# Antibody Fv contacts on a FeoA-like domain

An arginine wedged between a strand and a helix is the landmark of this site on a bacterial ferrous iron transporter FeoA-like domain-containing protein. Every structure here is computed, and every statement about binding rests on prediction, not measurement.

Target sequence: MKEHRSIRQMAVGEKACIARISAEGELGRRIRDMGLVPGAEVEIVGRAPLNDPVALRLKGFTLSLRNNEADYLFVAKRNGDQA

Starting Fv: VH: EVQLVQSGGGLVKPGGSLRLSCAASGITFSDSDMSWVRQAPGKGLEWVSVIYSDGKTGYADSVKGRFTISRDNSKNTLYLQMNSLRAEDTAVYYCARLYHDMILGSYFDYWGQGTLVTVSS VL: DIQMTQSPSSLSASVGDRVTITCRASQSIAQFLNWYQQKPGKAPKLLIYAANRLQSGVPSRFSGSGSETEFTLTISSLHPDDFATYYCQQGFGPSPITFGQGTKVEIK

Modelled complex:
Amino acid sequence: MKEHRSIRQMAVGEKACIARISAEGELGRRIRDMGLVPGAEVEIVGRAPLNDPVALRLKGFTLSLRNNEADYLFVAKRNGDQA
Amino acid sequence: EVQLVQSGGGLVKPGGSLRLSCAASGITFSDSDMSWVRQAPGKGLEWVSVIYSDGKTGYADSVKGRFTISRDNSKNTLYLQMNSLRAEDTAVYYCARLYHDMILGSYFDYWGQGTLVTVSS
Amino acid sequence: DIQMTQSPSSLSASVGDRVTITCRASQSIAQFLNWYQQKPGKAPKLLIYAANRLQSGVPSRFSGSGSETEFTLTISSLHPDDFATYYCQQGFGPSPITFGQGTKVEIK
Repeated sequence: MKEHRSIRQMAVGEKACIARISAEGELGRRIRDMGLVPGAEVEIVGRAPLNDPVALRLKGFTLSLRNNEADYLFVAKRNGDQA
Repeated sequence: EVQLVQSGGGLVKPGGSLRLSCAASGITFSDSDMSWVRQAPGKGLEWVSVIYSDGKTGYADSVKGRFTISRDNSKNTLYLQMNSLRAEDTAVYYCARLYHDMILGSYFDYWGQGTLVTVSS
Repeated sequence: DIQMTQSPSSLSASVGDRVTITCRASQSIAQFLNWYQQKPGKAPKLLIYAANRLQSGVPSRFSGSGSETEFTLTISSLHPDDFATYYCQQGFGPSPITFGQGTKVEIK
């Protein structure tokens, strides 16, 4: 739990690694099937400040996550300056 | 069959107010994200506002602070309250359902018939 | 904001012609590009979503292609019913949601 940030807190252009996924059931299965698993590197390539979907790039493809989907995804910095 | 039936347009003077309505049938309205899109005479489409199924909202900069999108899930109805109207708000206003998927993105799959709003002295 | 630029602004064509309309995004929008058809006095109608997926009930003569910043709508053989204005729209988010300026397809 320490040092984990929600995807919602990432800036556009920021890269990080998935640390934890709190979604269960079919949503959790779908998220993992898309390759959003612990250790996966992700990049925010678009995000609206007004609760629109966030665009998340993985290797080879891009997903559009609604805020209620993104709230299940937590990341860690690759090299920690924990200011 | 999905239907979005609009009402509430008309002629109004600058500075005036109008409320637009959009009654939905054939969809699970409470689970649907809804939007307003407008089209000035002879011009293209311009997004105005969105309301998500969880009640969160978004607005184009041109209407922020003047327009309020809302929904009544018990009546399956979407609203747009338009205040401090200006001549440049003259347009046909469409309601539309905004559908979203992780792979497919967002798109407007169902549209109302349009309601004309004319703002003129 | 993501600007969507369509080309051409208008074109004249005959029944049976192949018609191609291009949409360019000011930044990458991945596959998240939609196409709509609008006839005078009518609401827009969804044709294509996610760049190349046909909406239910849309004739197979319509097709879409492209990704990232460059997208194309093609009508393989123009029908009388296809004379209309066509809009692209980015479904990427962020706000604001943006449309191309439109392409009017007219009878020659």

Numbering runs sequentially along each chain. Initially, heavy Asp33 forms a salt bridge with that arginine, target Arg66, while CDR-H3 and CDR-L1 meet the target strand from Thr62 to Leu65. Each mutant is built on, and compared with, the best design so far, the incumbent.

## CDR-H3 and the surrounding loops

With heavy I103A, binding would probably improve. Heavy Ile103 packs against Met34 in a target helix, whereas alanine only grazes Arg30, Met34 and Leu63. Heavy Met102 now reaches Met34, so the smaller side chain may let the loop settle more comfortably. This mutant becomes the incumbent.

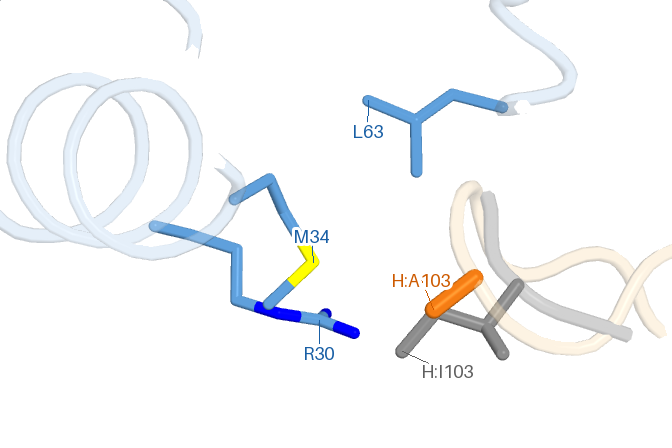
Heavy I103A beside target Arg30, Met34 and Leu63, with the old side chain gray, the new one orange and the target's residues blue. Only one of the repeated predictions is pictured each time, with dashes for its possible hydrogen bonds; only those that persist from model to model count as bonds in the text.

The predicted affinity of light Q31N + R53K + P94I roughly equals the incumbent's. Light position 31 gives up a marginal touch on target Thr62, 53 stays off the target, and 94 still skims Ala48. Little changes at the interface, and the incumbent stands.

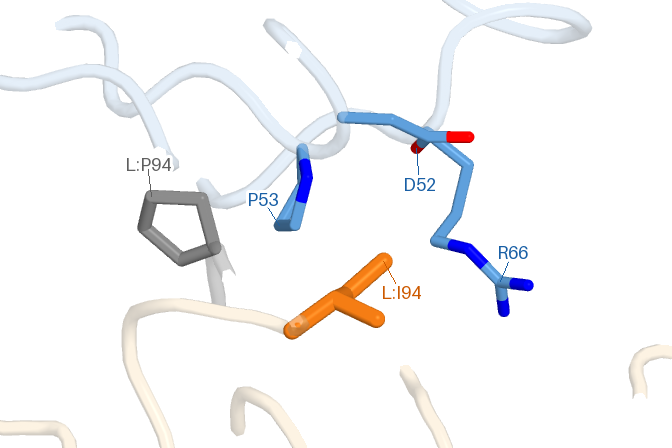
Light P94I near target Asp52, Pro53 and Arg66, with the old binder superimposed on the new pose.

If heavy D33A + H100A + light S95R is applied, predicted binding drops steeply. The mutant has no reliable pose and is discarded. Alanines cannot supply heavy Asp33's salt bridge to target Arg66 or heavy His100's hydrogen bonds to Ser64. Those losses are plausible causes, though the arginine replacing light Ser95, at the edge of target Ala48 and Pro49, may contribute.

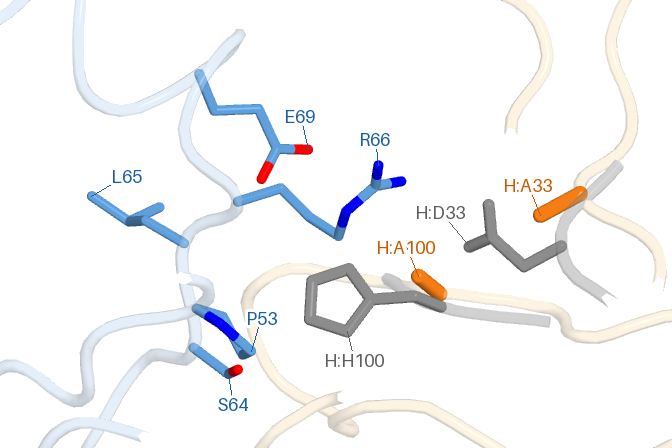
Heavy H100A + D33A with target Pro53, Ser64, Leu65, Arg66 and Glu69.

For heavy M102F + light F32M + P94T, modelled affinity decreases. Heavy Phe102 keeps its backbone hydrogen bond to target Ser64 and spreads onto Leu27, Ile31 and other nearby residues, while light Thr94 packs on Ala48. However, light position 32 loses target Thr62, and heavy His100 loses a hydrogen bond to Ser64. The extra packing apparently fails to compensate, and none of these mutations is kept.

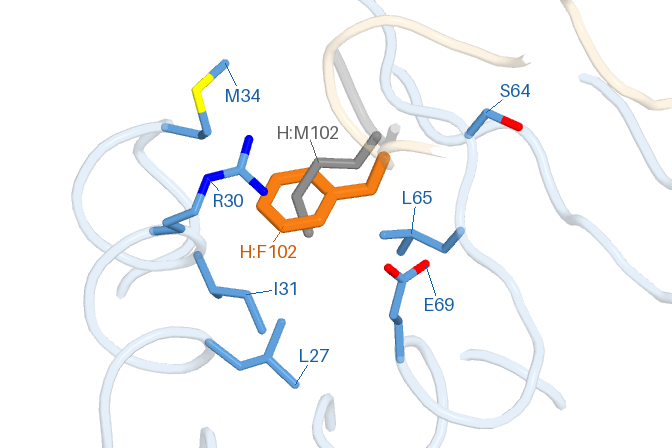
Heavy M102F among target Leu27, Arg30, Ile31, Met34, Ser64, Leu65 and Glu69.

Heavy D33N + H100F + light P94K would probably compromise binding severely. Neutral heavy Asn33 hardly meets target Arg66, and heavy Phe100 lies against Ser64, Leu65 and Arg66 but cannot reproduce histidine's hydrogen bonds. Light Lys94 rests on target Pro49. This mutant is also discarded, and again suggests that heavy Asp33, His100 or both matter for their polar chemistry.

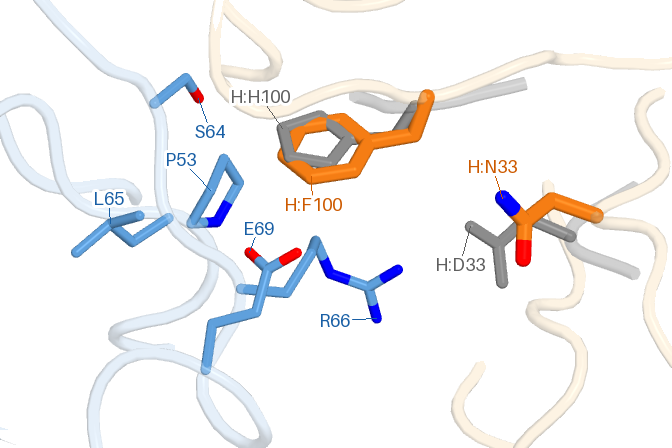
Heavy H100F + D33N with target Pro53, Ser64, Leu65, Arg66 and Glu69.

## The target loop from Ala48 to Pro53

The computed affinity of light S28N + S95D matches the incumbent's. Light position 28 has no lasting contact in either form, and Asp95 brushes target Ala48, Pro49 and Leu50 much as serine skims this loop. The incumbent is unchanged.

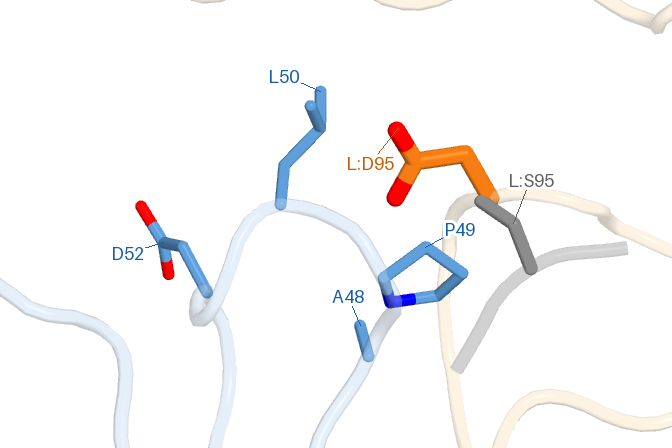
Light S95D beside target Ala48, Pro49, Leu50 and Asp52.

With heavy Y52W + D54E + light S95D, binding is expected to go up. In CDR-H2, the larger Trp52 adds target Leu50 to tyrosine's contact with Arg66. Heavy Glu54, longer than aspartate, reaches Arg66 for a salt bridge despite approaching the like-charged target Asp52. Light Asp95 packs on Pro49, heavy Lys56 hydrogen-bonds to the Leu50 backbone, and light Phe92 gains Val45. Since S95D made little difference in the previous mutant, the heavy pair is the likelier source. All three carry forward.

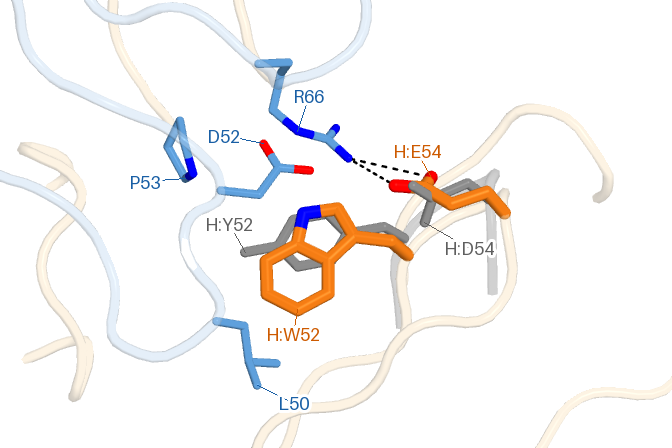
Heavy Y52W + D54E with target Leu50, Asp52, Pro53 and Arg66.

## The central strand and its flanks

The predicted affinity of heavy E54N + G58V + light F32I falls sharply. Heavy Asn54 loses the Arg66 salt bridge, and heavy Val58 lacks glycine's faint contact with Leu50. Light Ile32 only grazes target Ser64, where phenylalanine covers Thr62, Leu63 and Ser64. Heavy Lys56 and His100 also lose hydrogen bonds. The damage cannot be assigned to one mutation, and the incumbent stays.

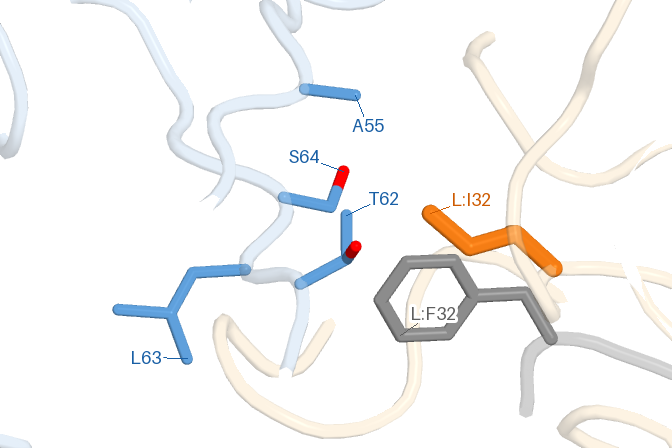
Light F32I with target Ala55, Thr62, Leu63 and Ser64.

Light F32Y alone would probably weaken binding greatly. Tyrosine adds hydrogen bonds to the backbone of target Thr62 and Ser64, and light Pro96 gains Pro49, but the ring no longer packs on Leu63. Fitting a hydroxyl against the strand may displace the ring or cost more in desolvation than the bonds repay. Phenylalanine stays.

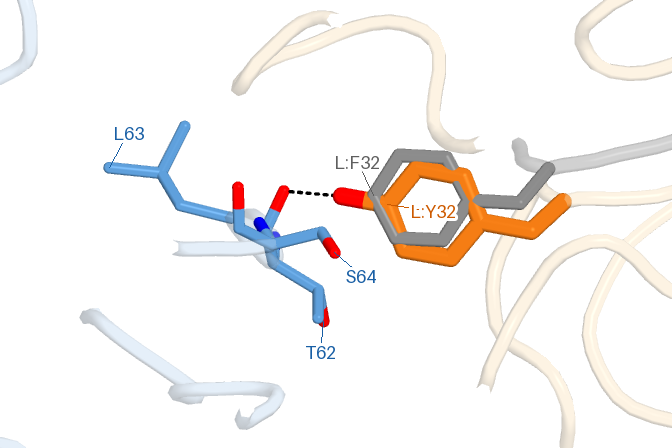
Light F32Y against target Thr62, Leu63 and Ser64.

Heavy D101E + A103T + light G93A gives about the same predicted affinity as the incumbent. Heavy Glu101 preserves the salt bridge to target Arg30, heavy Thr103 touches as lightly as alanine, and light Ala93 loses a faint contact with Pro53. Light Pro94 and Asp95 gain packing on target Pro53 and Leu50, while heavy Met102 loses Met34 and light Phe92 loses Val45. These shifts may cancel, and the mutant is not adopted.

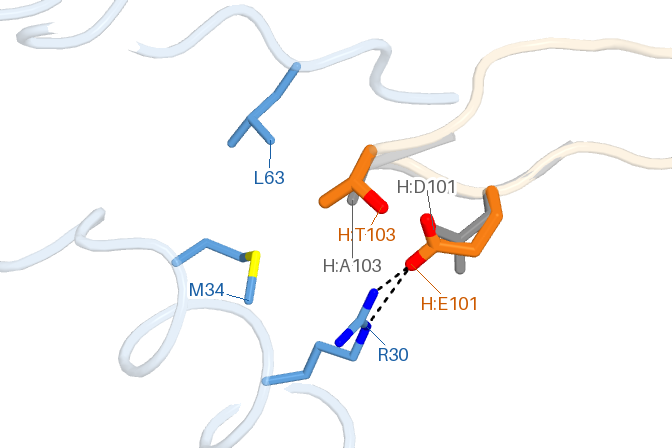
Heavy A103T + D101E beside target Arg30, Met34 and Leu63.

## CDR-L3 and neighboring contacts

If heavy G105D + light F92L is applied, modelled binding goes down. Light Phe92 spans target Val45, Gly46 and Ala55, but leucine reaches only Ala55. Heavy Asp105 loses glycine's slight contact with Ser64. Reduced coverage by the smaller leucine is a reasonable, though unisolated, explanation. Neither mutation is kept.

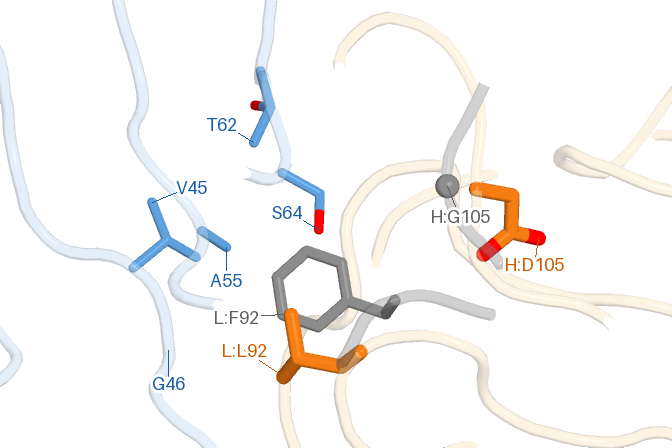
Light F92L + heavy G105D with target Val45, Gly46, Ala55, Thr62 and Ser64.

Light F92Y maintains the predicted affinity. Its ring still covers target Gly46 and Ala55, and it trades packing on Val45 for hydrogen bonds to the Val45 and Gly46 backbone. Light residues 94 to 96 also gain packing on the target loop. The hydroxyl seems tolerated here but brings no net benefit, so the incumbent stands.

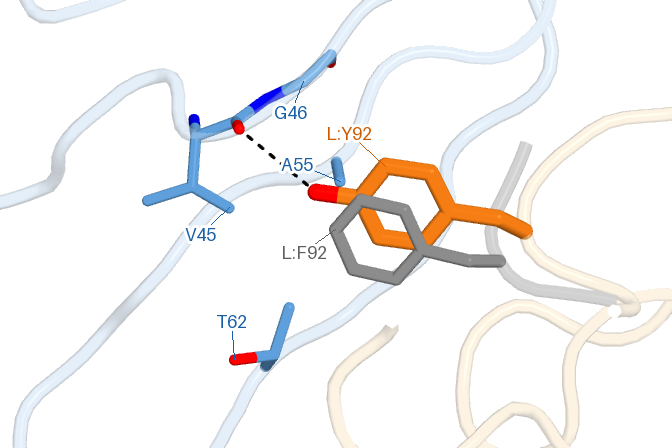
Light F92Y with target Val45, Gly46, Ala55 and Thr62.

Heavy W52K + light G93I would probably improve binding. Heavy Lys52 exchanges tryptophan's packing on Leu50 and Arg66 for a salt bridge and backbone hydrogen bond to target Asp52, although it sits near the positive Arg66. Light Ile93 packs along target Gly46, Arg47 and Ala48, where glycine offers no side chain. Light Pro94 gains Pro53, and heavy Lys56 loses its bond to Leu50. Either mutation could drive the gain, and both enter the incumbent.

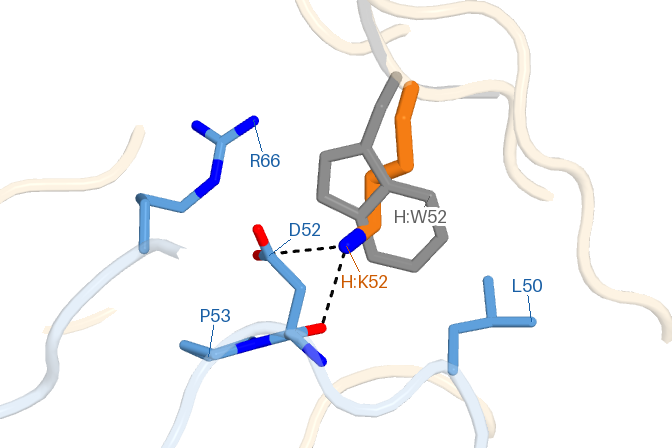
Heavy W52K with target Leu50, Asp52, Pro53 and Arg66.

## Aromatics and polar contacts around the strand

The expected affinity of heavy D101I + light F32L + F92Y trails the incumbent's by a wide margin. No dependable pose emerges, and the mutant is dropped. Heavy Ile101 cannot pair with target Arg30, and light Leu32 removes the ring from the strand. These are likelier causes than F92Y, which was neutral on the preceding incumbent.

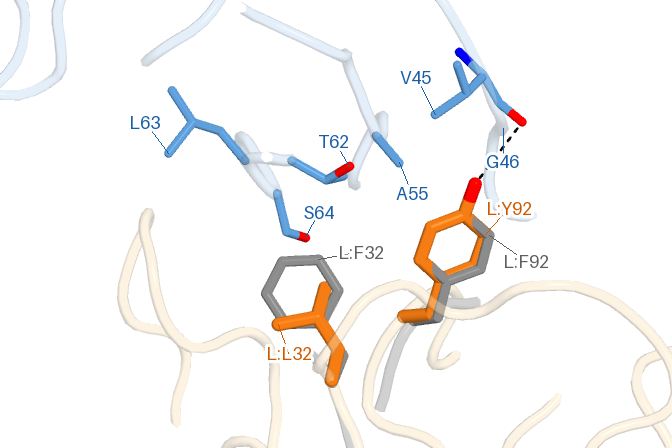
Light F92Y + F32L with target Val45, Gly46, Ala55, Thr62, Leu63 and Ser64.

With light Q31S, predicted binding stays flat. The short serine loses glutamine's hydrogen bond to the target Thr62 backbone, suggesting that this bond contributes little. The incumbent is retained.

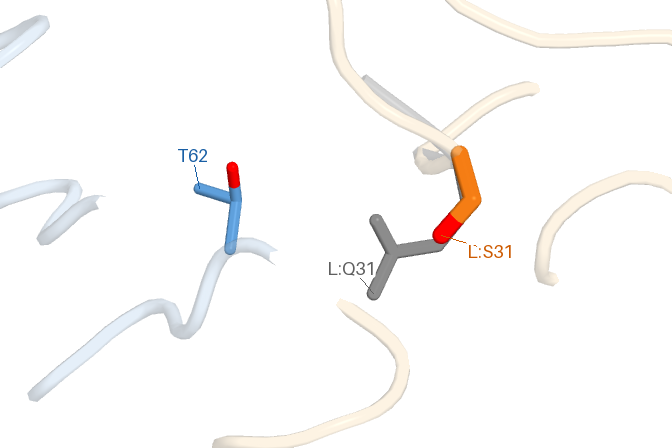
Light Q31S beside target Thr62.

## The whole interface

The best design carries heavy Y52K + D54E + I103A and light G93I + S95D. It is predicted to bind far better than the start, with moderate confidence in the modelled interface.

Final Fv: VH: EVQLVQSGGGLVKPGGSLRLSCAASGITFSDSDMSWVRQAPGKGLEWVSVIKSEGKTGYADSVKGRFTISRDNSKNTLYLQMNSLRAEDTAVYYCARLYHDMALGSYFDYWGQGTLVTVSS VL: DIQMTQSPSSLSASVGDRVTITCRASQSIAQFLNWYQQKPGKAPKLLIYAANRLQSGVPSRFSGSGSETEFTLTISSLHPDDFATYYCQQGFIPDPITFGQGTKVEIK

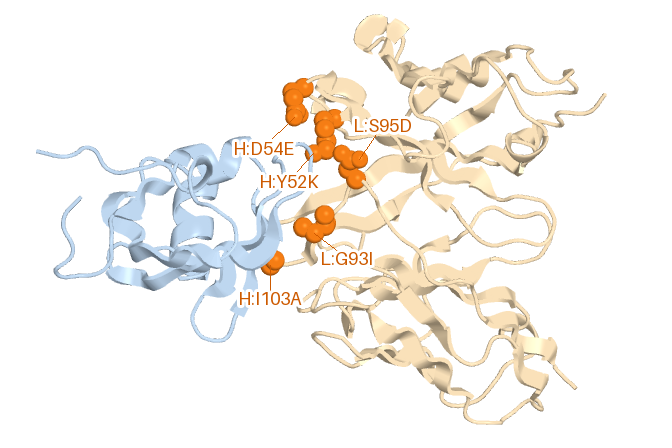
The final complex, with the target pale blue, the binder pale orange and side chains that differ from the start as orange spheres.

The predictions favor complementary charges around the central strand: acids at heavy 33 and 54 for target Arg66, aspartate or glutamate at heavy 101 for Arg30, and lysine at heavy 52 for target Asp52. On the strand itself, they favor heavy His100 and the Met102 backbone hydrogen-bonding to Ser64, with light Phe32 covering Thr62 to Ser64. A small residue suits heavy 103, an aromatic suits light 92, and isoleucine at light 93 fits along target Gly46 to Ala48. Much of this evidence comes from combined mutations.

The models argue against neutralizing those acids, replacing heavy His100 with a nonpolar residue, or changing light Phe32, even to tyrosine. Added contacts do not reliably improve predicted binding, especially when existing ones along the strand are lost.